# Sequence variants of a minibinder against a putative UspA domain-containing protein

The target was a putative UspA domain-containing protein from Desulfovibrionaceae.

Target sequence: MDPKTILWPTDLSSESIASAPKVMALSQQYNAAVVMLYVAVDLCSYFPAYGNFPSNEVVDHFRLWEIKHARALMEDVCEKDFKACPHLELELANGDPVEEIFKMAARKNADLIVMTATHGRHGKDGPGLGHVAEAVATRGALPVLFVTP

Starting design of the binder: SLKELKKKLNKLMARIMLRFMFFDIEQEIEKYEKIKDKEGFAEELIKLYKEFKKKLEDIKKDLDESGDVEEFFKRFFKLEDKYEKKLEEVKKKN

Structure prediction before any mutation:
């Protein structure tokens, strides 16, 4: 069965963004909509014991900066790589990446998740979608396709 | 330990901010490299973007050594504002 809606979660790394032409090619091949998703990190969820570190002011400023720049980068990718896409949606979420990916997939009725393979540049030592990609592939009920940049 | 968690937070926030800015800087450099033979101001913009990237690398190193995420934020936003103004001045004159 051909996918009708592709969910493309991205951490907006150069490797992930370099995959955009392949995601576009899949969209054209199947005439499928693409939902491009960035999940902003819920810092409060990870650090409830910190009290005043970092200060609420710093956290709030970072969150506003993060969302603003993530949206701008996503719009740039849309203009550069997705002009021929039959339907493209840009979505931002906040929270645990794995949970937010599955929530978005359900909300948009996604048939396929496409993620960038990151094993070569980031390894297993850093945070990012490499960790998330493994969790999505092993926990999810949806097909996951990994693309290389 | 709280020290290790603070290090992880600093690394996460810095990585996100630097990832987004480095990507934007590289895209702008690529854009202006294509027209530098036609537009003299393009070389000046490329130089500013490379300088901005280098300064961002310096504050990342200082963060890794100090662990002071609030100081990193102050310096990051100051650099961003400084270079946005410099870049706009070059673009406005041309």
């Amino acid at each position: 069965m051909d996918p009708k809606t592709i969910l493309w979660p991205t951490d907006l790394s150069s490797e992930s963004i370099a995959s955009a032409p392949k995601v576009m090619a899949l969209s054209q091949q199947y005439n499928a909509a693409v939902v491009m998703l960035y999940v902003a990190v819920d810092l409060c969820s990870y650090f409830p014991a910190y009290g005043n570190f970092p200060s609420n002011e710093v956290v709030d400023h970072f969150r506003l900066w993060e969302i603003k720049h993530a949206r701008a980068l996503m719009e740039d990718v849309c203009e550069k790589d997705f002009k021929a896409c039959p339907h493209l949606e840009l979505e931002l979420a906040n929270g645990d990446p794995v949970e937010e990916i599955f929530k978005m997939a359900a909300r948009k009725n996604a048939d396929l998740i496409v993620m960038t393979a990151t094993h070569g540049r980031h390894g297993k030592d850093g945070p990012g979608l490499g960790h998330v990609a493994e969790a999505v592939a092993t926990r999810g009920a949806l097909p996951v396709l990994f693309v290389t940049p | 330990s709280l020290k290790e968690l603070k290090k992880k937070l600093n690394k996460l926030m810095a990585r996100i901010m630097l990832r987004f800015m480095f990507f934007d800087i590289e895209q702008e450099i690529e854009k202006y490299e294509k027209i530098k033979d036609k537009e003299g101001f393009a070389e000046e913009l490329i130089k500013l973007y490379k300088e901005f990237k280098k300064k961002l690398e310096d504050i990342k190193k200082d963060l890794d050594e100090s662990g002071d995420v609030e100081e990193f934020f102050k310096r990051f936003f100051k650099l961003e504002d400084k270079y946005e103004k410099k870049l706009e001045e070059v673009k406005k004159k041309n």

All structures and all outcomes described here were computed, not measured.

## 1. Variant E70A + F76L + F77G

The first variant carried three substitutions in helix 3 of the binder, E70A, F76L and F77G, and its predicted binding was far worse than that of the starting design, which was therefore kept. In the starting design, F76 packed against the target's W65, and F77 against H61 and W65, while E70 only grazed P54, S55 and V58. The variant gave no reliable placement on the target. The loss of two aromatic side chains beside W65 probably contributed, but the three substitutions were not separated.

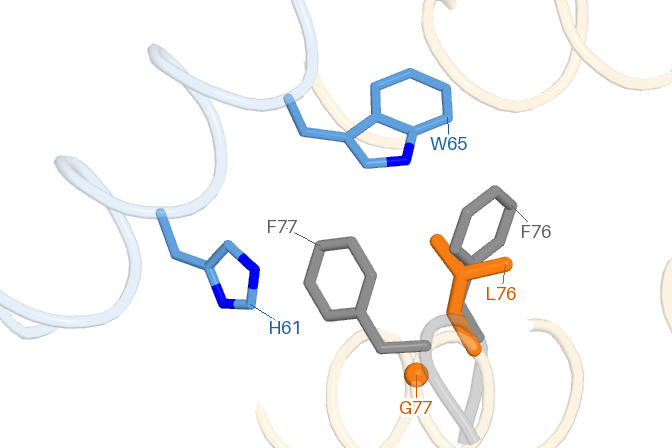
Close-up of F76L and F77G, with the variant laid onto the earlier design's pose: old side chains gray, new ones orange, and the target's H61 and W65 blue. Here and below, any dashes link polar atoms that lie close in one sampled model; the text counts only contacts that most of the models share.

## 2. Variant L2W + L5Y + F20Y

Three residues of helix 1 were replaced together, L2W, L5Y and F20Y, and the combination was predicted to destabilize the complex severely. The starting design remained the best so far. Before the change, the binder's F20 was packed among the target's L12, Y38, W65, H69, A70 and L73; L2 lay against Y50, and L5 made slight contact with F47. None of the new side chains could be placed with confidence. Tyrosine adds a polar hydroxyl to the ring at position 20, which may have suited this largely nonpolar surrounding poorly, although the other two substitutions could equally have been responsible.

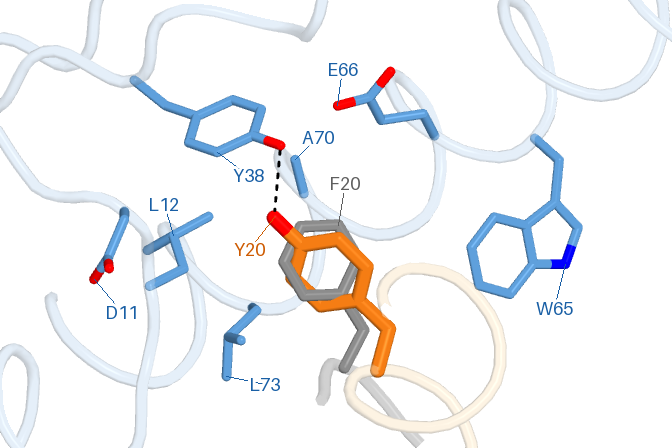
Close-up of F20Y, with the target's L12, Y38, W65, A70 and L73 among the residues drawn.

## 3. Variant M13W + F20V + G67Y

This variant combined M13W and F20V in helix 1 with G67Y in a loop, and by the score it was far inferior to the starting design, which was retained. M13 had packed on the target's L43 and F62, and F20 had filled the same six-residue surrounding as before; G67 had no lasting contact with the target. The model offered no trustworthy pose for the variant. Valine is much smaller than phenylalanine and has no ring, so poorer filling around position 20 is a plausible cause, though not an isolated one.

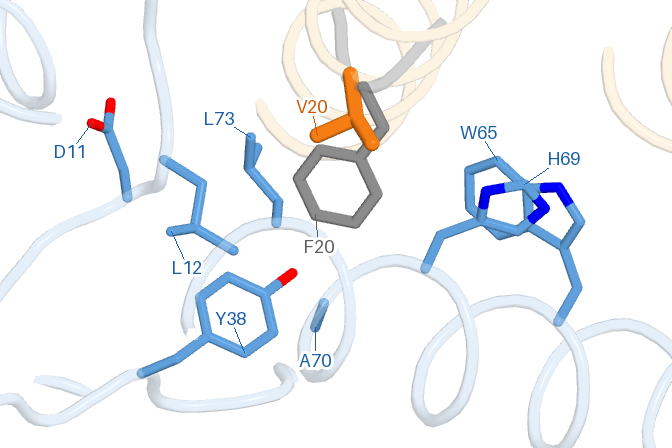
Close-up of F20V, with the target's L12, Y38, W65, H69, A70 and L73 among the residues drawn.

## 4. Variant L5I + R15Y + F20N

L5I, R15Y and F20N, all in helix 1, were introduced together and were predicted to be strongly damaging. The best design so far was still the starting one. There, L5 touched the target's F47 only lightly and R15 had no steady partner, so F20 was the only one of the three with extensive contacts. Asparagine is small and polar, a likely mismatch for the space between W65, L73 and their neighbors. The variant's pose was too uncertain to show what replaced those contacts.

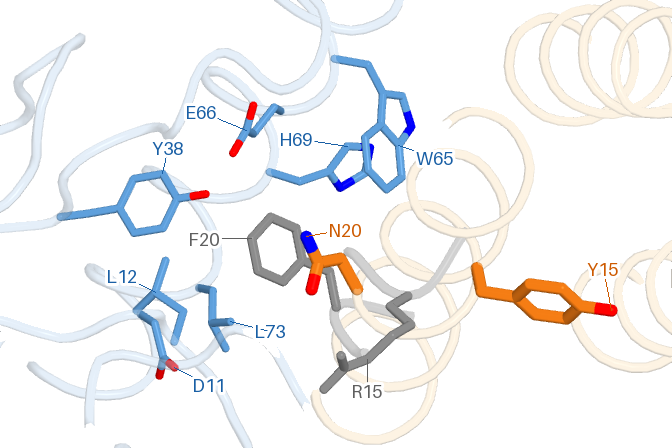
Close-up of R15Y and F20N, with the target's L12, Y38, W65, H69 and L73 among the residues drawn.

## 5. Variant R19E

A single substitution in helix 1, R19E, was predicted to bind far worse, and the starting design was kept. The side chain of R19 had formed a hydrogen bond to the backbone of the target's D11 and packed on S13. Glutamate reverses the charge and would bring a negative group toward the acidic D11, so repulsion is a reasonable inference. No dependable position for E19 was obtained.

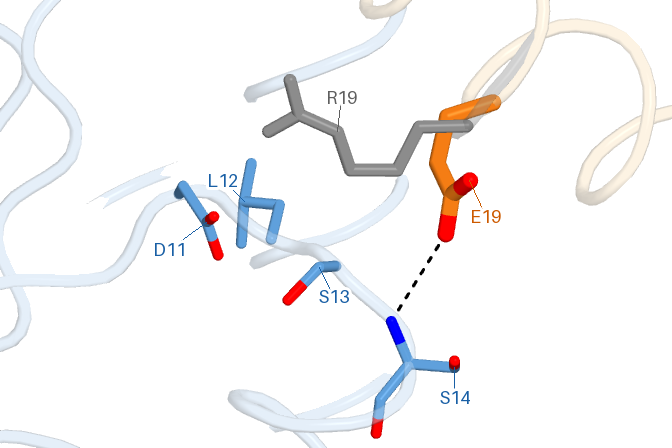
Close-up of R19E, with the target's D11, L12, S13 and S14 drawn.

## 6. Variant M21Q

The substitution M21Q, also in helix 1, gave a large improvement in predicted binding, and the variant became the best design so far. M21 had brushed against the target's W65 and H69; Q21 kept only a light touch on W65. These contacts do not explain a gain of that size. The result does suggest that a polar side chain is acceptable at this lightly engaged position.

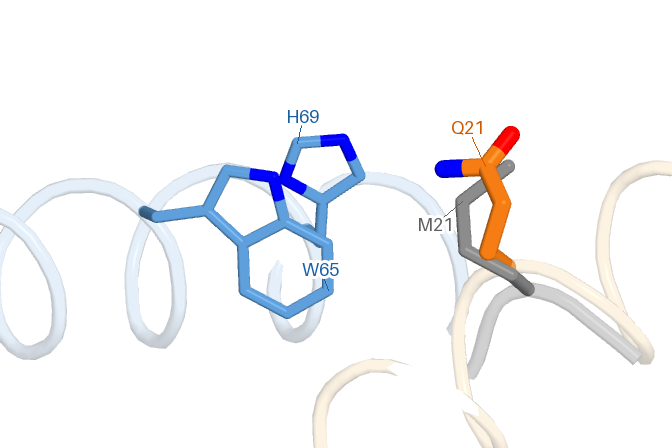
Close-up of M21Q, with the target's W65 and H69 drawn.

## 7. Variant F20L

With Q21 in place, F20L was tested alone, and predicted binding was greatly reduced; the M21Q design was retained. L20 still packed on the target's L12, W65 and L73 but lost Y38, H69 and A70. Elsewhere, the binder's L5 and L9 no longer packed on Y46, while D24 gained a contact with L73. Leucine is nonpolar but smaller than phenylalanine and not aromatic, which suggests that hydrophobicity alone was not enough at this position.

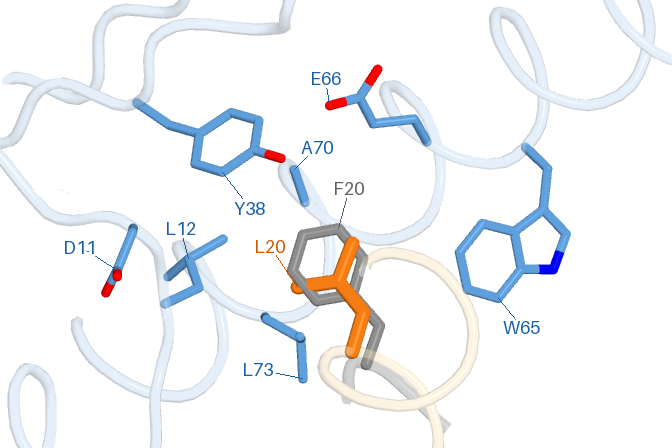
Close-up of F20L, with the target's L12, Y38, W65, A70 and L73 among the residues drawn.

## 8. Variant I16T

I16T, in the middle of helix 1, was predicted to be damaging, though less severely than F20L. The M21Q design was still the best so far. Both I16 and T16 packed on the target's F62, and the binder's M13 even gained a contact with V59. The contact list therefore does not account for the loss; the more polar threonine may simply have been a weaker partner for the phenylalanine ring.

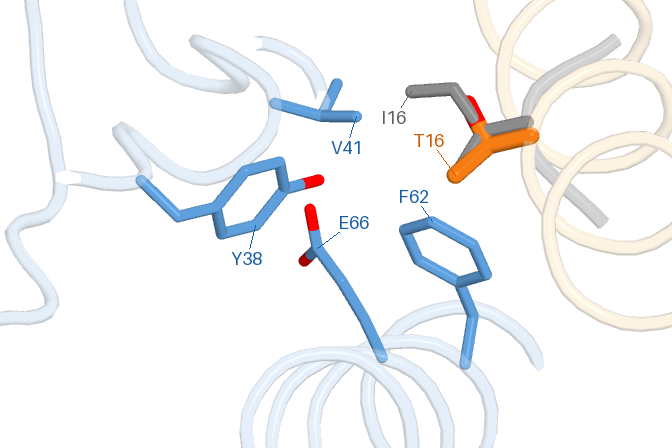
Close-up of I16T, with the target's Y38, V41, F62 and E66 drawn.

## 9. Variant L5Q + K6G + F20L

Here F20L was combined with L5Q and K6G nearer the start of helix 1, and the variant was predicted to bind far worse than the best design so far, which was not replaced. L5 had packed on the target's Y46 and A49, and K6 on F53 and P54; Q5 and G6 kept only faint contact with Y46 and with F53 and P54, respectively. L20 again held L12, W65 and L73 without Y38, H69 or A70. Since F20L was severely damaging alone, it probably accounts for much of the loss, and the share of the other two remains unknown.

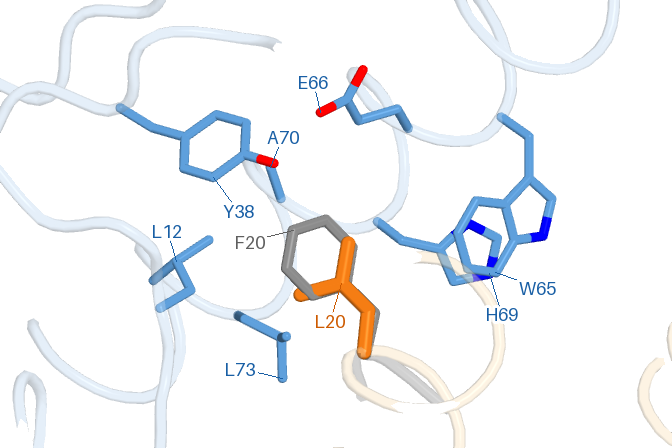
Close-up of F20L, with the target's L12, Y38, W65, H69, A70 and L73 among the residues drawn.

## 10. Variant F20S

F20S, made alone, was predicted to destabilize the complex strongly, and the M21Q design was carried on. Serine is both small and polar, and could hardly replace the broad contact that F20 made with the target's L12, Y38, W65, H69, A70 and L73. The predicted pose was too unsure for any new contacts to be read from it.

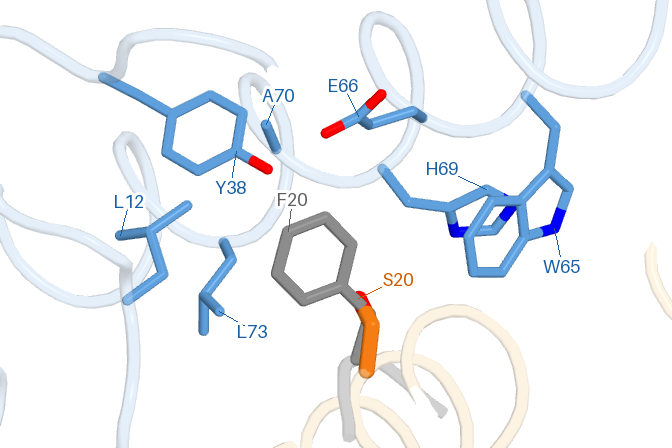
Close-up of F20S, with the target's L12, Y38, W65, H69, A70 and L73 among the residues drawn.

## 11. Variant E30V

Toward the end of helix 1, E30V was far inferior by the score, so the M21Q design again remained the best so far. E30 had formed a salt bridge with the target's K80, whereas V30 had no steady contact. The binder's D24 also no longer sat close to the like-charged D76, but this did not rescue the prediction. Loss of the charge pairing with K80 is the likeliest reason.

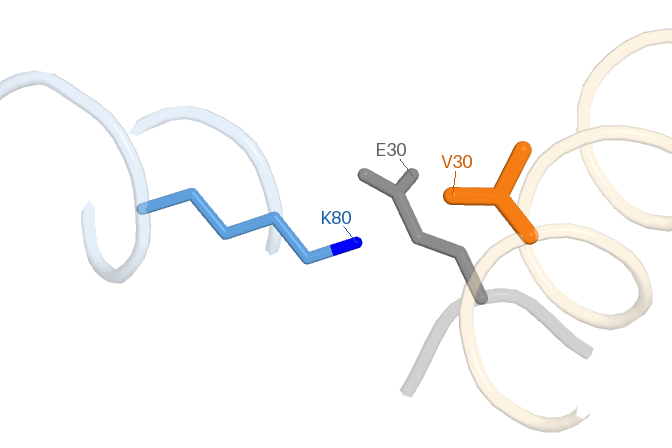
Close-up of E30V, with the target's K80 drawn.

## 12. Variant M13Q

M13Q, in helix 1, brought a large predicted loss of binding and was not carried forward. In the best design so far, M13 packed on the target's P54 and F62, both nonpolar. Glutamine is similar in length but polar, so it was probably a poorer match for them. Its own placement could not be modelled with confidence.

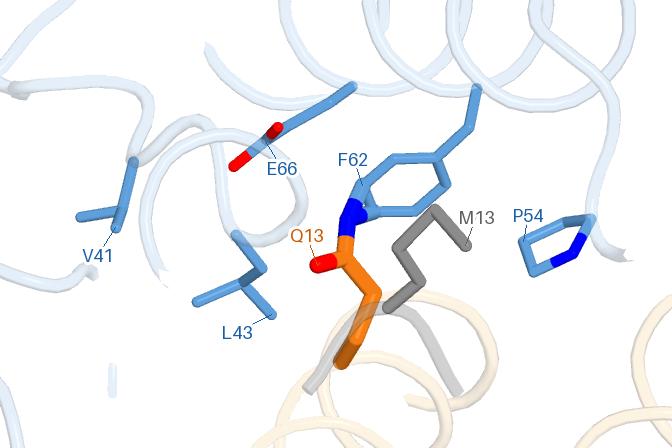
Close-up of M13Q, with the target's V41, L43, P54, F62 and E66 drawn.

## 13. Variant F23T

F23T, one helical turn beyond position 19, was predicted to be advantageous, and it joined M21Q in the best design so far. F23 had packed on the target's I17 and L73. In its place, the side chain of T23 hydrogen-bonded to the backbone of L12 and S14 and packed on S13. The binder's M13, R19 and F20 also gained contacts with V59, D11 and E66, respectively. A small side chain able to form hydrogen bonds apparently suited this edge of the site better than a large aromatic one.

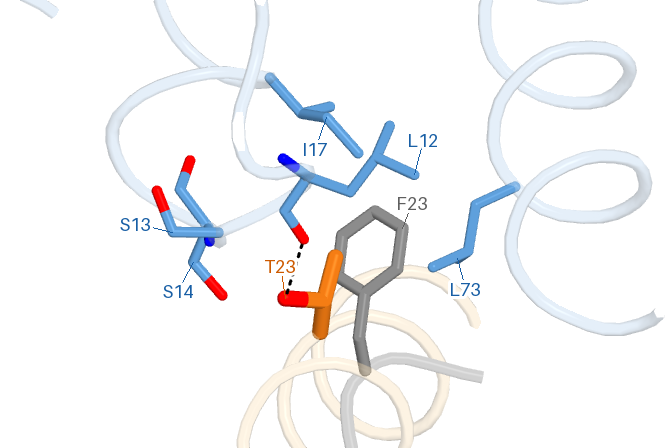
Close-up of F23T, with the target's L12, S13, S14, I17 and L73 drawn.

## 14. Variant L12V

L12V, in helix 1, was predicted to be tolerated: binding was essentially unchanged, and the design with Q21 and T23 was kept. L12 had packed on the target's V41 and Y46, while V12 retained only V41. Both side chains are nonpolar, which may be what matters most here, and the lost contact with Y46 had little apparent cost.

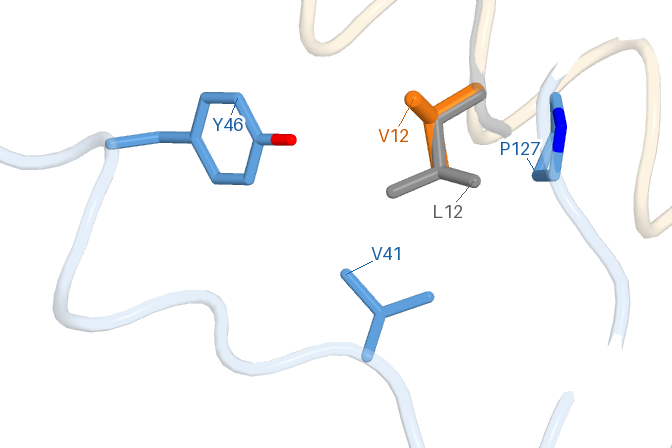
Close-up of L12V, with the target's V41, Y46 and P127 drawn.

## 15. Variant L12F + R19G + F20M

L12F, R19G and F20M were introduced together in helix 1, and predicted binding was much reduced relative to the best design so far, which stood. F12 gained the target's L43 and F47 while keeping V41 and Y46. G19, however, lost the hydrogen bond to the backbone of D11 and all steady contact, and M20 kept W65, H69 and A70 but not L12, Y38, E66 or L73. The added contacts at position 12 evidently did not compensate, although the harm cannot be assigned to one substitution.

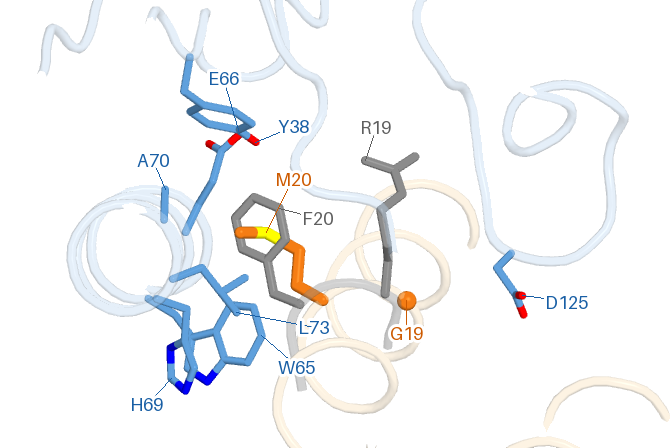
Close-up of R19G and F20M, with the target's Y38, W65, H69, A70 and L73 among the residues drawn.

## 16. Variant R19L + F20W + E26Y

Three further helix 1 substitutions, R19L, F20W and E26Y, were predicted to be severely damaging in combination, and the best design so far was unaltered. R19 had hydrogen-bonded to the backbone of the target's D11, and E26 to S14; leucine can do neither job of R19, offering no charge and no hydrogen bond. Tryptophan is aromatic but larger than phenylalanine and may have been too bulky for position 20. No firm pose emerged, and the three effects remain entangled.

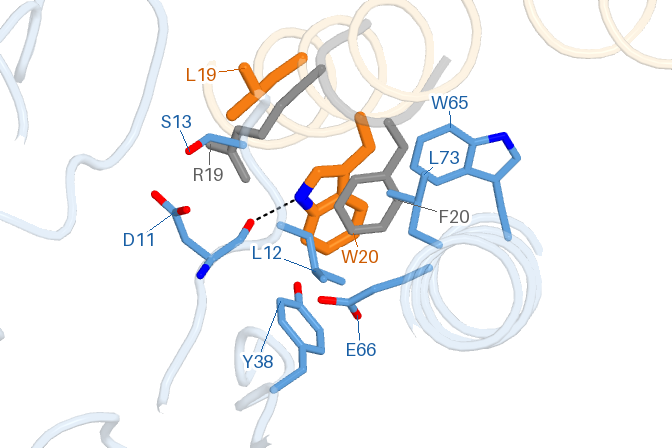
Close-up of R19L and F20W, with the target's D11, L12, S13, Y38, W65 and L73 among the residues drawn.

## 17. Variant L12F + M13F + T23N

L12F, M13F and T23N, again in helix 1, together made a variant that was predicted to bind far worse, and the design with Q21 and T23 was kept. L12 had packed on the target's V41 and Y46, M13 on V59 and F62, and T23 had its hydrogen bonds to the backbone of L12 and S14. Asparagine is polar like threonine but larger, so the fit there may have suffered; two added phenylalanines may also have crowded the site. The uncertain pose does not distinguish these possibilities.

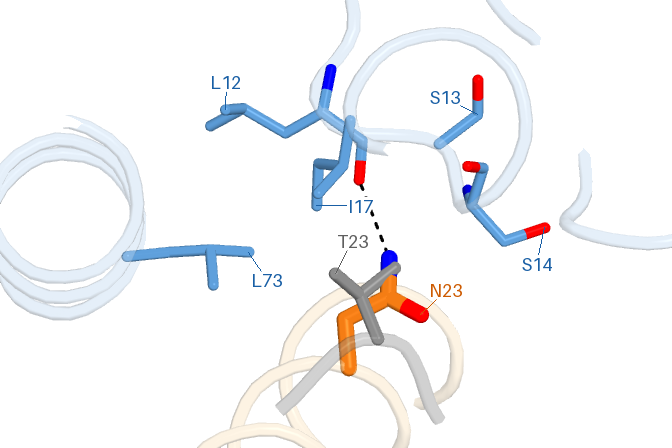
Close-up of T23N, with the target's L12, S13, S14, I17 and L73 drawn.

## 18. Variant L2A + S66T + F73Y

This variant joined L2A in helix 1, S66T in helix 2 and F73Y in helix 3, and it was predicted to stabilize the complex, becoming the best design so far. Y73 kept the packing of F73 on the target's V58, added F53, and formed a side-chain hydrogen bond to the backbone of V58. A2 touched P48 and A49 only lightly, and T66, like S66, had no steady contact. The binder's L5, L9 and N10 gained P48, P54 and F53, while L9 lost L43 and M13 lost V59. The tyrosine offers the clearest explanation, but the gain belongs to the combination.

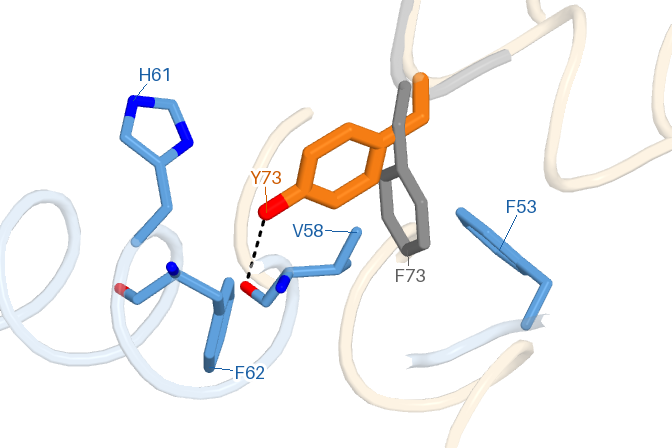
Close-up of F73Y, with the target's F53, V58, H61 and F62 drawn.

## The best design overall

The last variant was the best overall, with predicted binding far better than that of the starting design. It carried L2A, M21Q, F23T, S66T and F73Y.

Final design: SAKELKKKLNKLMARIMLRFQFTDIEQEIEKYEKIKDKEGFAEELIKLYKEFKKKLEDIKKDLDETGDVEEFYKRFFKLEDKYEKKLEEVKKKN

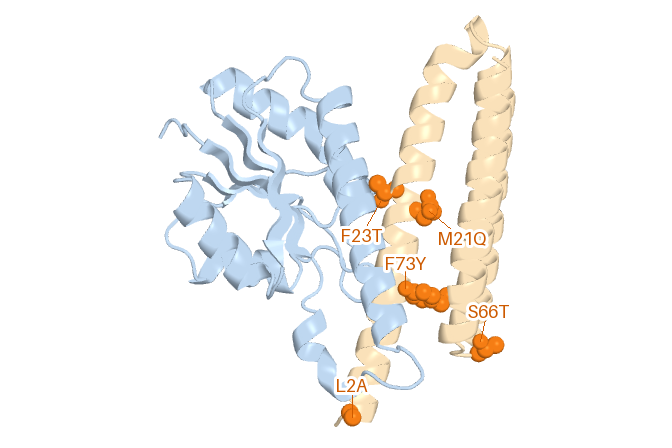
The whole final complex, with the target pale blue, the binder pale orange, and the side chains that differ from the start shown as orange spheres.

## What this target wants from a binder

The predictions favor a binder whose first helix presents a nonpolar face with polar groups at its edges. Position 20 is central: it calls for phenylalanine against the target's L12, Y38, W65, A70 and L73. Leucine and serine were each strongly damaging alone, and every combination that replaced F20 also failed by a wide margin. Nearby, position 13 favors methionine over glutamine, position 16 favors isoleucine over threonine, and position 12 accepts either leucine or valine.

At the edges, the predictions favor arginine at position 19, near D11, and glutamate at position 30, paired with K80. Reversing the first charge or removing the second was costly. Threonine is preferred to phenylalanine at position 23, where it can reach the backbone of L12 and S14, and glutamine to methionine at position 21, for reasons the contacts leave open.

In the third helix, F76 and F77 pack around W65 and are probably best kept aromatic, though they were changed only together with E70. Tyrosine at position 73 looks favorable beside F53 and V58, but it too was tested only in combination. What the predictions advise against is shrinking or polarizing the nonpolar center, placing negative charge near D11, and leaving K80 without its acidic partner.